Researcher: The target is a PaaI family thioesterase from Paracoccaceae.

Target sequence: MTLATPPVTPPAPTPDMRGFGDYVGTRTIAIRPNWGLVELDLDAWHLNGIPTVHGGVLLTLLDHACGAALTHGSDKALGRAAVTLSLNASFVRGVTGGKIFGIGTCVKRGRSIAFCDAQVEDETGRLIAKASGSFKMMK

Starting binder: MSEEEEEELRREVVELLDEAAEAVRKYLREMAGIKSEEDIAEARSLLSTVESLQRMYARGEDLGFAKIVRRMLKESLKEVEEEMQ

Computed backbone of the complex, before any changes:
């Protein structure tokens, strides 16, 4: 086990990053009504000390996937129009590299609160994590 | 997965994308004025997504999500065909 010498350094923030998701590196690949696909290409700085992907990184990907599921194509340029109220995750399998994918589904869209499920799969389709959450839709 | 299996999956996804685009365009032509404005807007959003994916696959990018896209396209085709009944 080599936990780094030298330390693993994340990329430096830039003035044009639009938020935490850009900093982590999650990016939306595709959306359709009530569904979204988000990708993260894992780097060593995403890992914890074991190593395996950090739970916070998985939460970021799951959260982004839920947000993608709430976006109709007309809001693509504005990003997500929702704020997370709750996100409950189970971390099922470790992963140390390669691409992982967040897949979000909006299962119920109420008047002001939406409910989504999301999961993370690796390139072979293995389940890495799953979550359920609630979101306040912004006007 | 072997190179042959990856290429076959890619071909299947491209075929499903073409099929989905045709199906959604047909839906938009035939269901305008019949389905709600929300249903029509959702179909336009799906078409936009399918066309974006068509462009990604046409560029030959190394895409690790083909199985996920295949799964989504099969569901989308089923939904579109059910809505036209």

Modeller: All structures and binding effects here are predicted by computation, not measured.

Researcher: What do Ser45Leu, Leu46Trp and Gly64Tyr do? In the binder's second helix, Ser45 touches target Pro33 and Leu46 target Arg32; loop residue Gly64 grazes target Phe101 and Glu123.

Modeller: This mutant scores below the start, which remains the current lead. Leu45 reaches target Ile31 and Thr71–Gly73, Trp46 keeps Arg32, and Tyr64 adds Lys99. These contacts don't explain the loss.

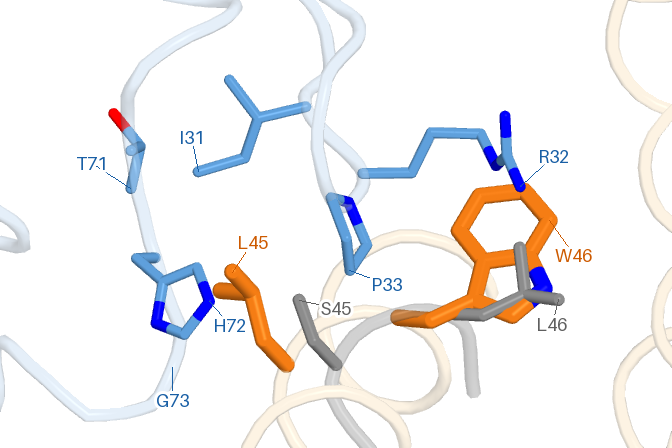
Ser45Leu and Leu46Trp by target Ile31–Pro33, with old side chains gray, new ones orange and target residues blue. These views use one predicted model apiece and draw its polar contacts as dashes; the text counts only contacts that most of the models share.

Researcher: And Glu42Asp, Asp62Tyr and Val69Ala? Glu42 touches target Pro33, Asp62's backbone hydrogen-bonds to target Lys99, and third-helix Val69 brushes target Leu37.

Modeller: It is a far poorer predicted binder. It cannot be reliably placed on the target, so the cause is unclear.

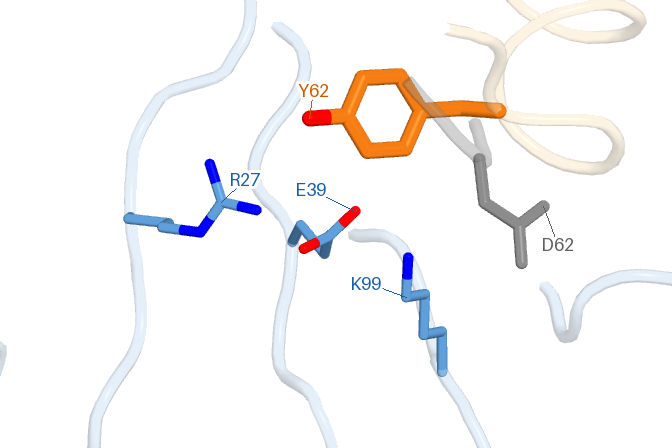
Asp62Tyr, overlaid on the earlier pose, near target Glu39 and Lys99.

Researcher: What about Glu42Lys with Glu79Asp? Third-helix Glu79 forms a salt bridge with target Arg32.

Modeller: The pair is expected to reduce affinity. Lys42 touches target Pro33 and Leu78, but Asp79 loses the bridge, probably because it is too short.

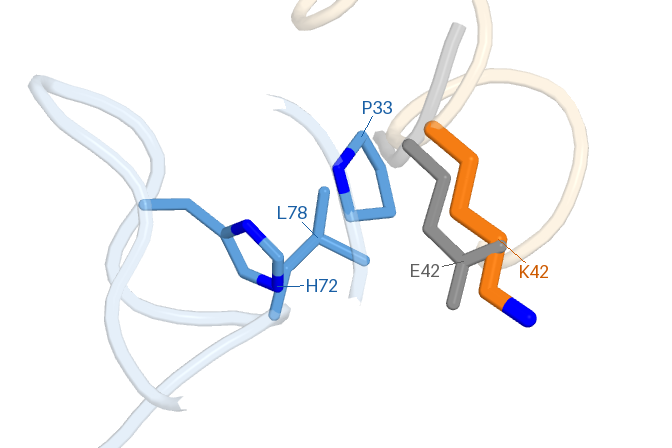
Glu42Lys near target Pro33, His72 and Leu78.

Researcher: How about Ser45Phe and Ser48Arg? Ser45 meets only target Pro33, and Ser48, a turn along, has no lasting contact.

Modeller: This is a better predicted binder and becomes the current lead. Phe45 nestles between target Ile31–Pro33 and the His72–Gly73 loop, while Arg48 hydrogen-bonds to target Ser74. The ring plausibly fills space serine left empty, though either change could be responsible.

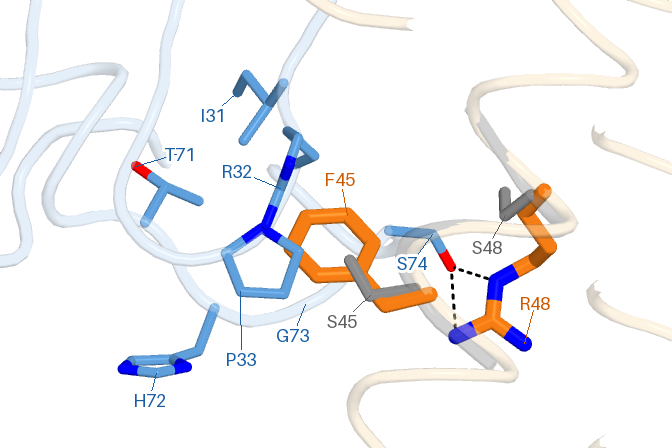
Ser45Phe and Ser48Arg beside target Ile31–Pro33 and Thr71–Ser74.

Researcher: Next, Glu42Asp, Lys67Val and Glu83Ala? Glu42 lies against target Pro33; in the third helix, Lys67 hydrogen-bonds to target Thr124's backbone and Glu83 makes no regular contact.

Modeller: It scores above the current lead and replaces it. Asp42 adds a hydrogen bond to target His72, Val67 rests on Thr124, and Ala83 stays free. These contacts may outweigh those that binder Leu53 and Met56 lose with target Ala30 and Ile29.

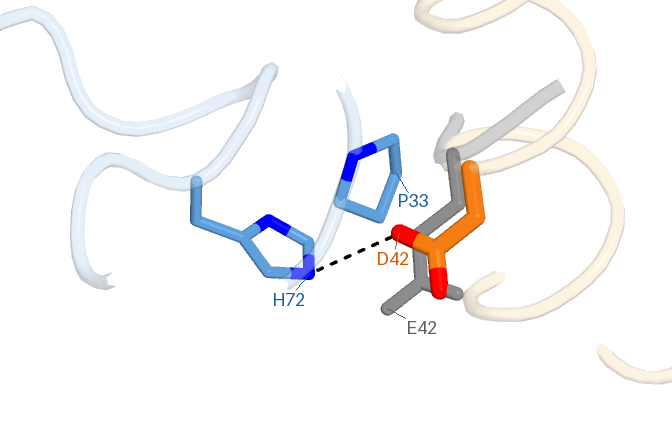
Glu42Asp with target Pro33 and His72.

Researcher: What of Phe45Ser, Phe65Glu and Val80Leu? Phe45 sits by target Ile31–Pro33, loop residue Phe65 covers target Ile29, Leu37 and Phe101, and Val80 has no stable contact.

Modeller: Predicted affinity falls sharply. Ser45 hardly reaches the target, and Glu65 loses Ile29 and approaches target Glu39. Lost packing and repulsion between acids probably both contribute.

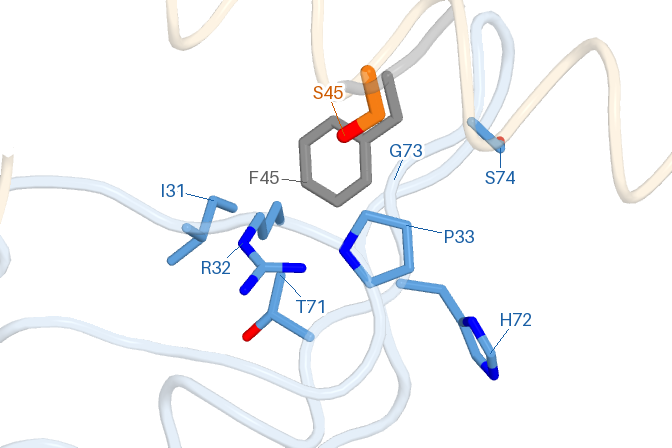
Phe45Ser near target Ile31–Pro33 and Thr71–Ser74.

Researcher: And Phe45Trp with Met72Gly? The binder's Met72, in the third helix, lies across target Arg32 and Trp35.

Modeller: That scores far below the current lead, with no trustworthy placement. Tryptophan may be too large, while glycine removes a packing side chain and tends to weaken helices.

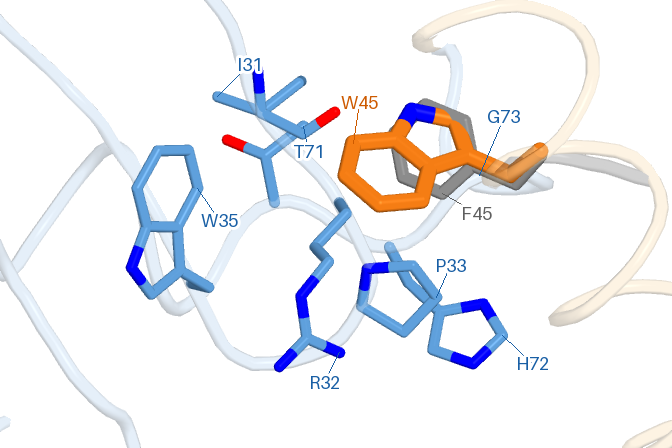
Phe45Trp, overlaid on the earlier pose, near target Ile31–Pro33 and His72.

Researcher: What do Asp39Ser, Val69Ile and Leu77Ile bring? Of these helix residues, only Val69 touches the target, lightly, at Leu37.

Modeller: They are expected to enhance affinity, and this becomes the current lead. Ile69 settles against target Leu37, while Ser39 and Ile77 stay off the interface. Isoleucine's extra carbon is the likeliest explanation, though it is not isolated.

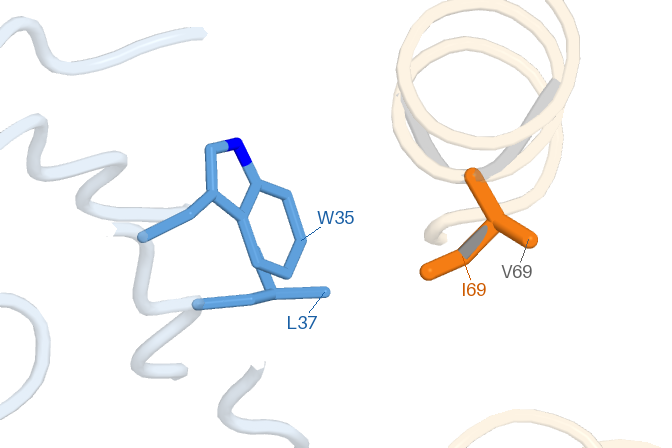
Val69Ile beside target Trp35 and Leu37.

Researcher: What if Phe45Ser and Phe65Glu come with Val67Arg? The rings hold the target's Ile31 and Leu37 patches, and Val67 touches target Thr124.

Modeller: It is a poorer predicted binder. Arg67 hydrogen-bonds to target Glu123's backbone, but Ser45 keeps only Pro33 and Glu65 again nears target Glu39. The new bond apparently cannot make up for the rings.

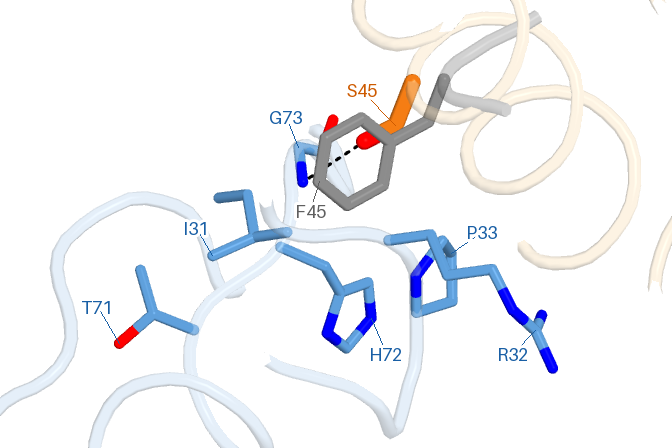
Phe45Ser by target Ile31–Pro33 and Thr71–Gly73.

Researcher: And Asp42Phe, Ile68Val and Met72Glu? Asp42 touches target Pro33, third-helix Ile68 meets target Leu37, Phe101 and Ile103, and Met72 spans target Arg32 and Trp35.

Modeller: Expected affinity drops steeply, and the binding position is uncertain. A shorter residue at 68 and a charge at 72 could both undermine hydrophobic packing.

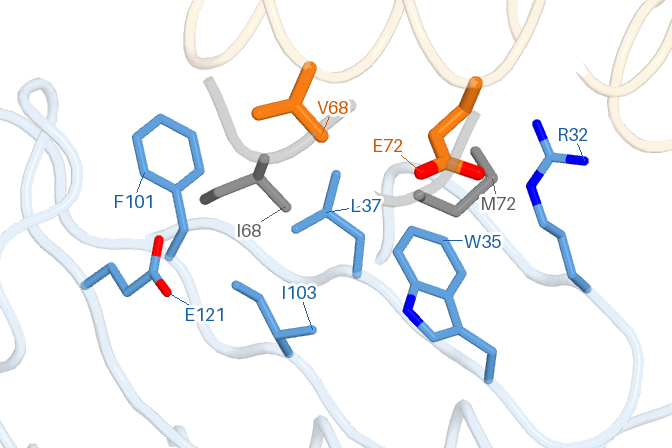
Ile68Val and Met72Glu near target Arg32, Trp35, Leu37 and Phe101.

Researcher: How do Arg48Phe, Met72Gln and Glu79Phe fare? Arg48 now only skims target Gly73 and Ser74, while Met72 and Glu79 both engage target Arg32.

Modeller: They score far below the current lead, and no dependable complex emerges. Phenylalanine cannot form a salt bridge, and glutamine may be too polar for target Trp35.

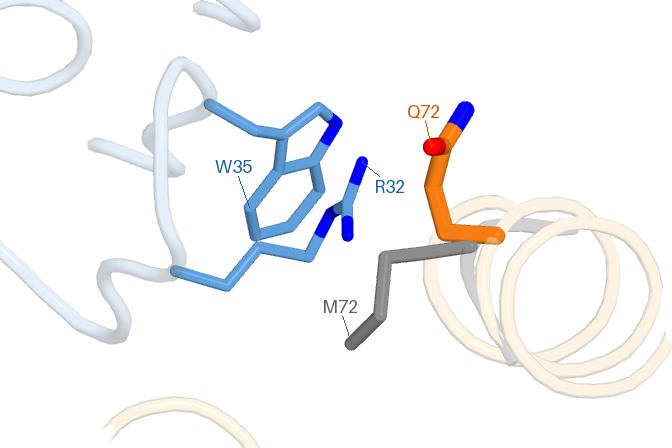
Met72Gln, overlaid on the earlier pose, beside target Arg32 and Trp35.

Researcher: What about Leu46Tyr, Leu53Lys and Phe65Trp? Leu46 leans on target Arg32, second-helix Leu53 grazes target Ala30, and Phe65 covers the target's Leu37 patch.

Modeller: This is a much poorer predicted binder. Tyr46 and Trp65 keep their partners and Lys53 hydrogen-bonds to target Ile29's backbone, yet the unchanged Phe45 loses target Arg32, Pro33 and His72. The added bulk may shift the binder.

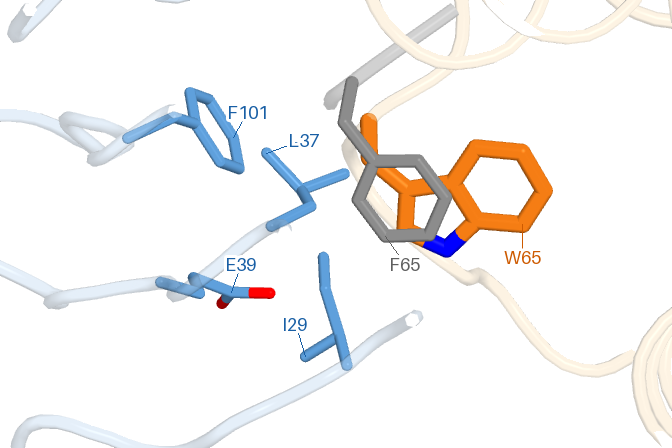
Phe65Trp among target Ile29, Leu37, Glu39 and Phe101.

Researcher: And Phe45His, Leu46Tyr and Leu53Phe? All lie along the target's Ala30–Pro33 stretch, with Phe45 also reaching His72 and Gly73.

Modeller: They are expected to reduce affinity greatly. Phe53 gains target Ile29, but His45 retains only Ile31 and Gly73, and binder Ile69 leaves target Leu37. A smaller, more polar ring may fill the site less well.

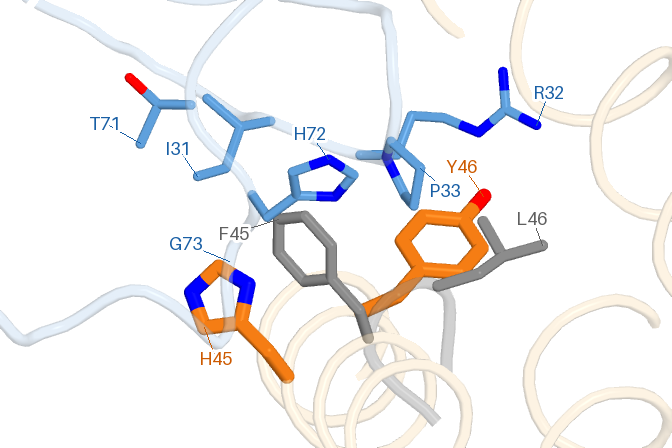
Phe45His and Leu46Tyr near target Ile31–Pro33 and Thr71–Gly73.

Researcher: What happens with Asp42Met, Phe65Tyr and Ile68His? Asp42 touches target Pro33; the other two share target Leu37 and Phe101.

Modeller: The mutant scores below the current lead. Those contacts persist, and His68 adds hydrogen bonds to target Glu121 and Asp122's backbone. Burying polar groups on a hydrophobic patch may cost more than these bonds return.

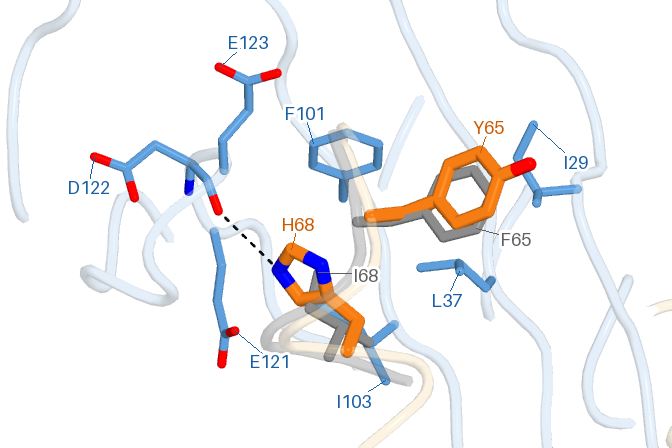
Ile68His and Phe65Tyr by target Leu37, Phe101 and Glu121–Glu123.

Researcher: And Arg48Ala with Thr49Ile? Arg48 skims the target's Gly73–Ser74 loop; Thr49 rests on target Ile31 and hydrogen-bonds to its backbone.

Modeller: The pair makes a far poorer predicted binder. Ala48 loses touch with the target and Ile49 only grazes Ile31. Isoleucine has no hydroxyl, so the missing hydrogen bond is the likelier cause.

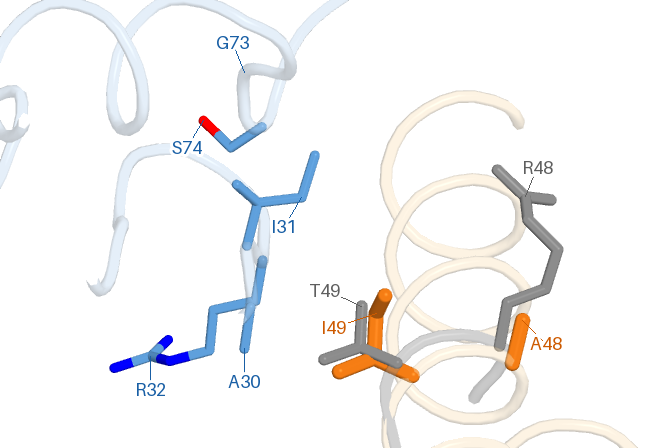
Thr49Ile and Arg48Ala near target Ile31, Gly73 and Ser74.

Researcher: How about Phe45Gln, Arg71Lys and Met72Trp? Phe45 and Met72 both touch target Arg32, and the binder's Arg71 forms a salt bridge with target Glu121.

Modeller: Predicted affinity is much lower, and the placement is unreliable. Lysine keeps the charge, so I suspect the polar glutamine or bulky tryptophan more.

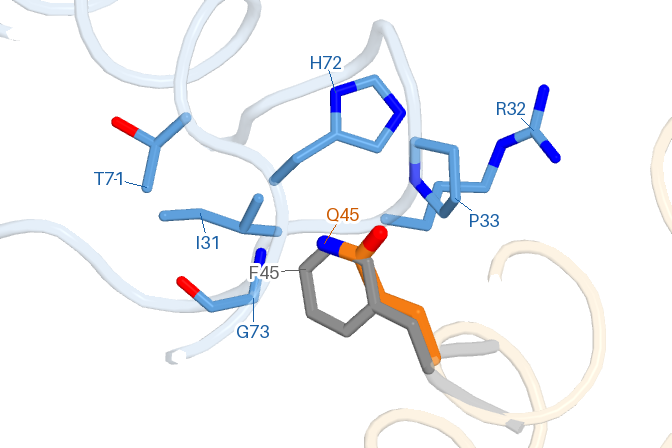
Phe45Gln, overlaid on the earlier pose, by target Ile31–Pro33 and Thr71–Gly73.

Researcher: What of Phe45Leu and Met72Phe? Phe45 links target Ile31–Pro33 with His72 and Gly73; Met72 covers target Arg32 and Trp35.

Modeller: It scores far below the current lead. Leu45 loses target Pro33 and His72, while Phe72 keeps methionine's partners. Both remain hydrophobic, suggesting that shape matters too.

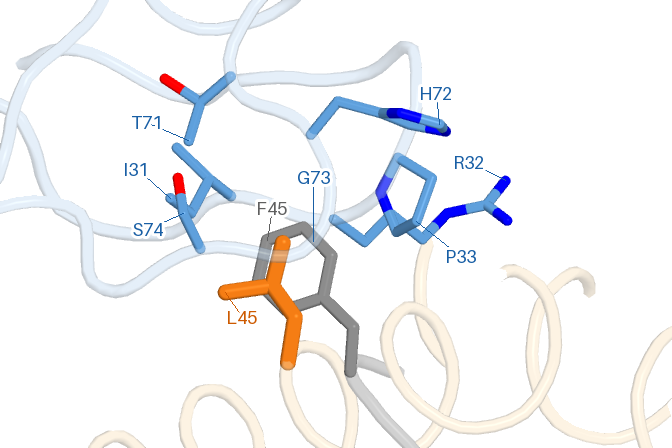
Phe45Leu beside target Ile31–Pro33 and Thr71–Ser74.

Researcher: And Leu63Phe, Phe65Tyr and Ser76Tyr? Loop residue Leu63 brushes target Glu39, Lys99 and Phe101, Phe65 covers target Ile29, Leu37 and Phe101, and third-helix Ser76 grazes target Arg32.

Modeller: A large loss of affinity is expected. Phe63 loses its light contacts and both tyrosines keep the old ones, which hardly explains so big a drop.

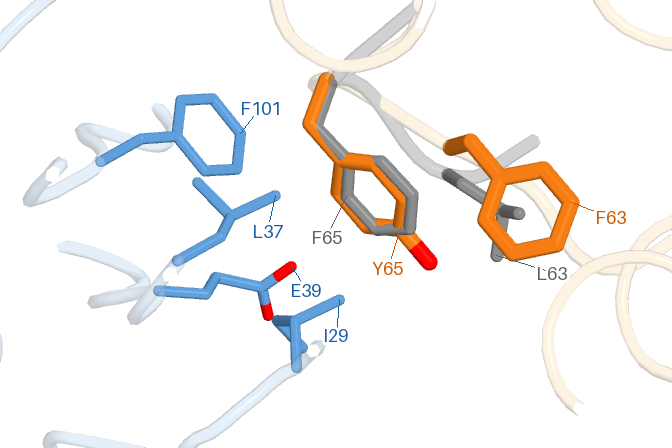
Phe65Tyr and Leu63Phe near target Ile29, Leu37, Glu39 and Phe101.

Researcher: Which design is best overall?

Modeller: The one carrying Asp39Ser, Glu42Asp, Ser45Phe, Ser48Arg, Lys67Val, Val69Ile, Leu77Ile and Glu83Ala. It is a far better predicted binder than the start, with a confidently modelled interface.

Its sequence: MSEEEEEELRREVVELLDEAAEAVRKYLREMAGIKSEESIADARFLLRTVESLQRMYARGEDLGFAVIIRRMLKESIKEVEEAMQ

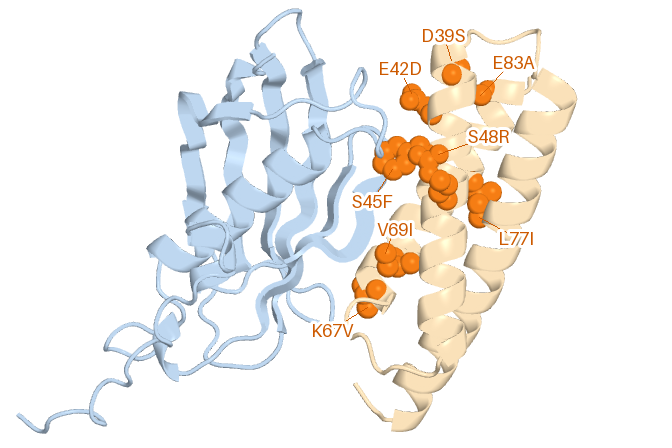
The final complex, with the target pale blue, the binder pale orange and changed side chains as orange spheres.

Researcher: What does this target want from a binder?

Modeller: The predictions favor well-fitted hydrophobic side chains in two areas. Binder Phe45 sits between target Ile31–Pro33 and His72–Gly73, flanked by Asp42 and Leu46. Binder Phe65, Ile68, Ile69 and Met72 cover the strand surface around target Trp35, Leu37 and Phe101, with Val67 on Thr124 at the edge. The favored polar anchors are Thr49's hydroxyl to target Ile31's backbone, Arg71 to target Glu121, and the long acid Glu79 to target Arg32.

The predictions argue against an acid near target Glu39, polar groups on the hydrophobic patches, and bulk for its own sake. Every mutant that replaces Phe45, Phe65, Ile68 or Met72 scores lower, although changes always come in groups, so each position's role is an inference.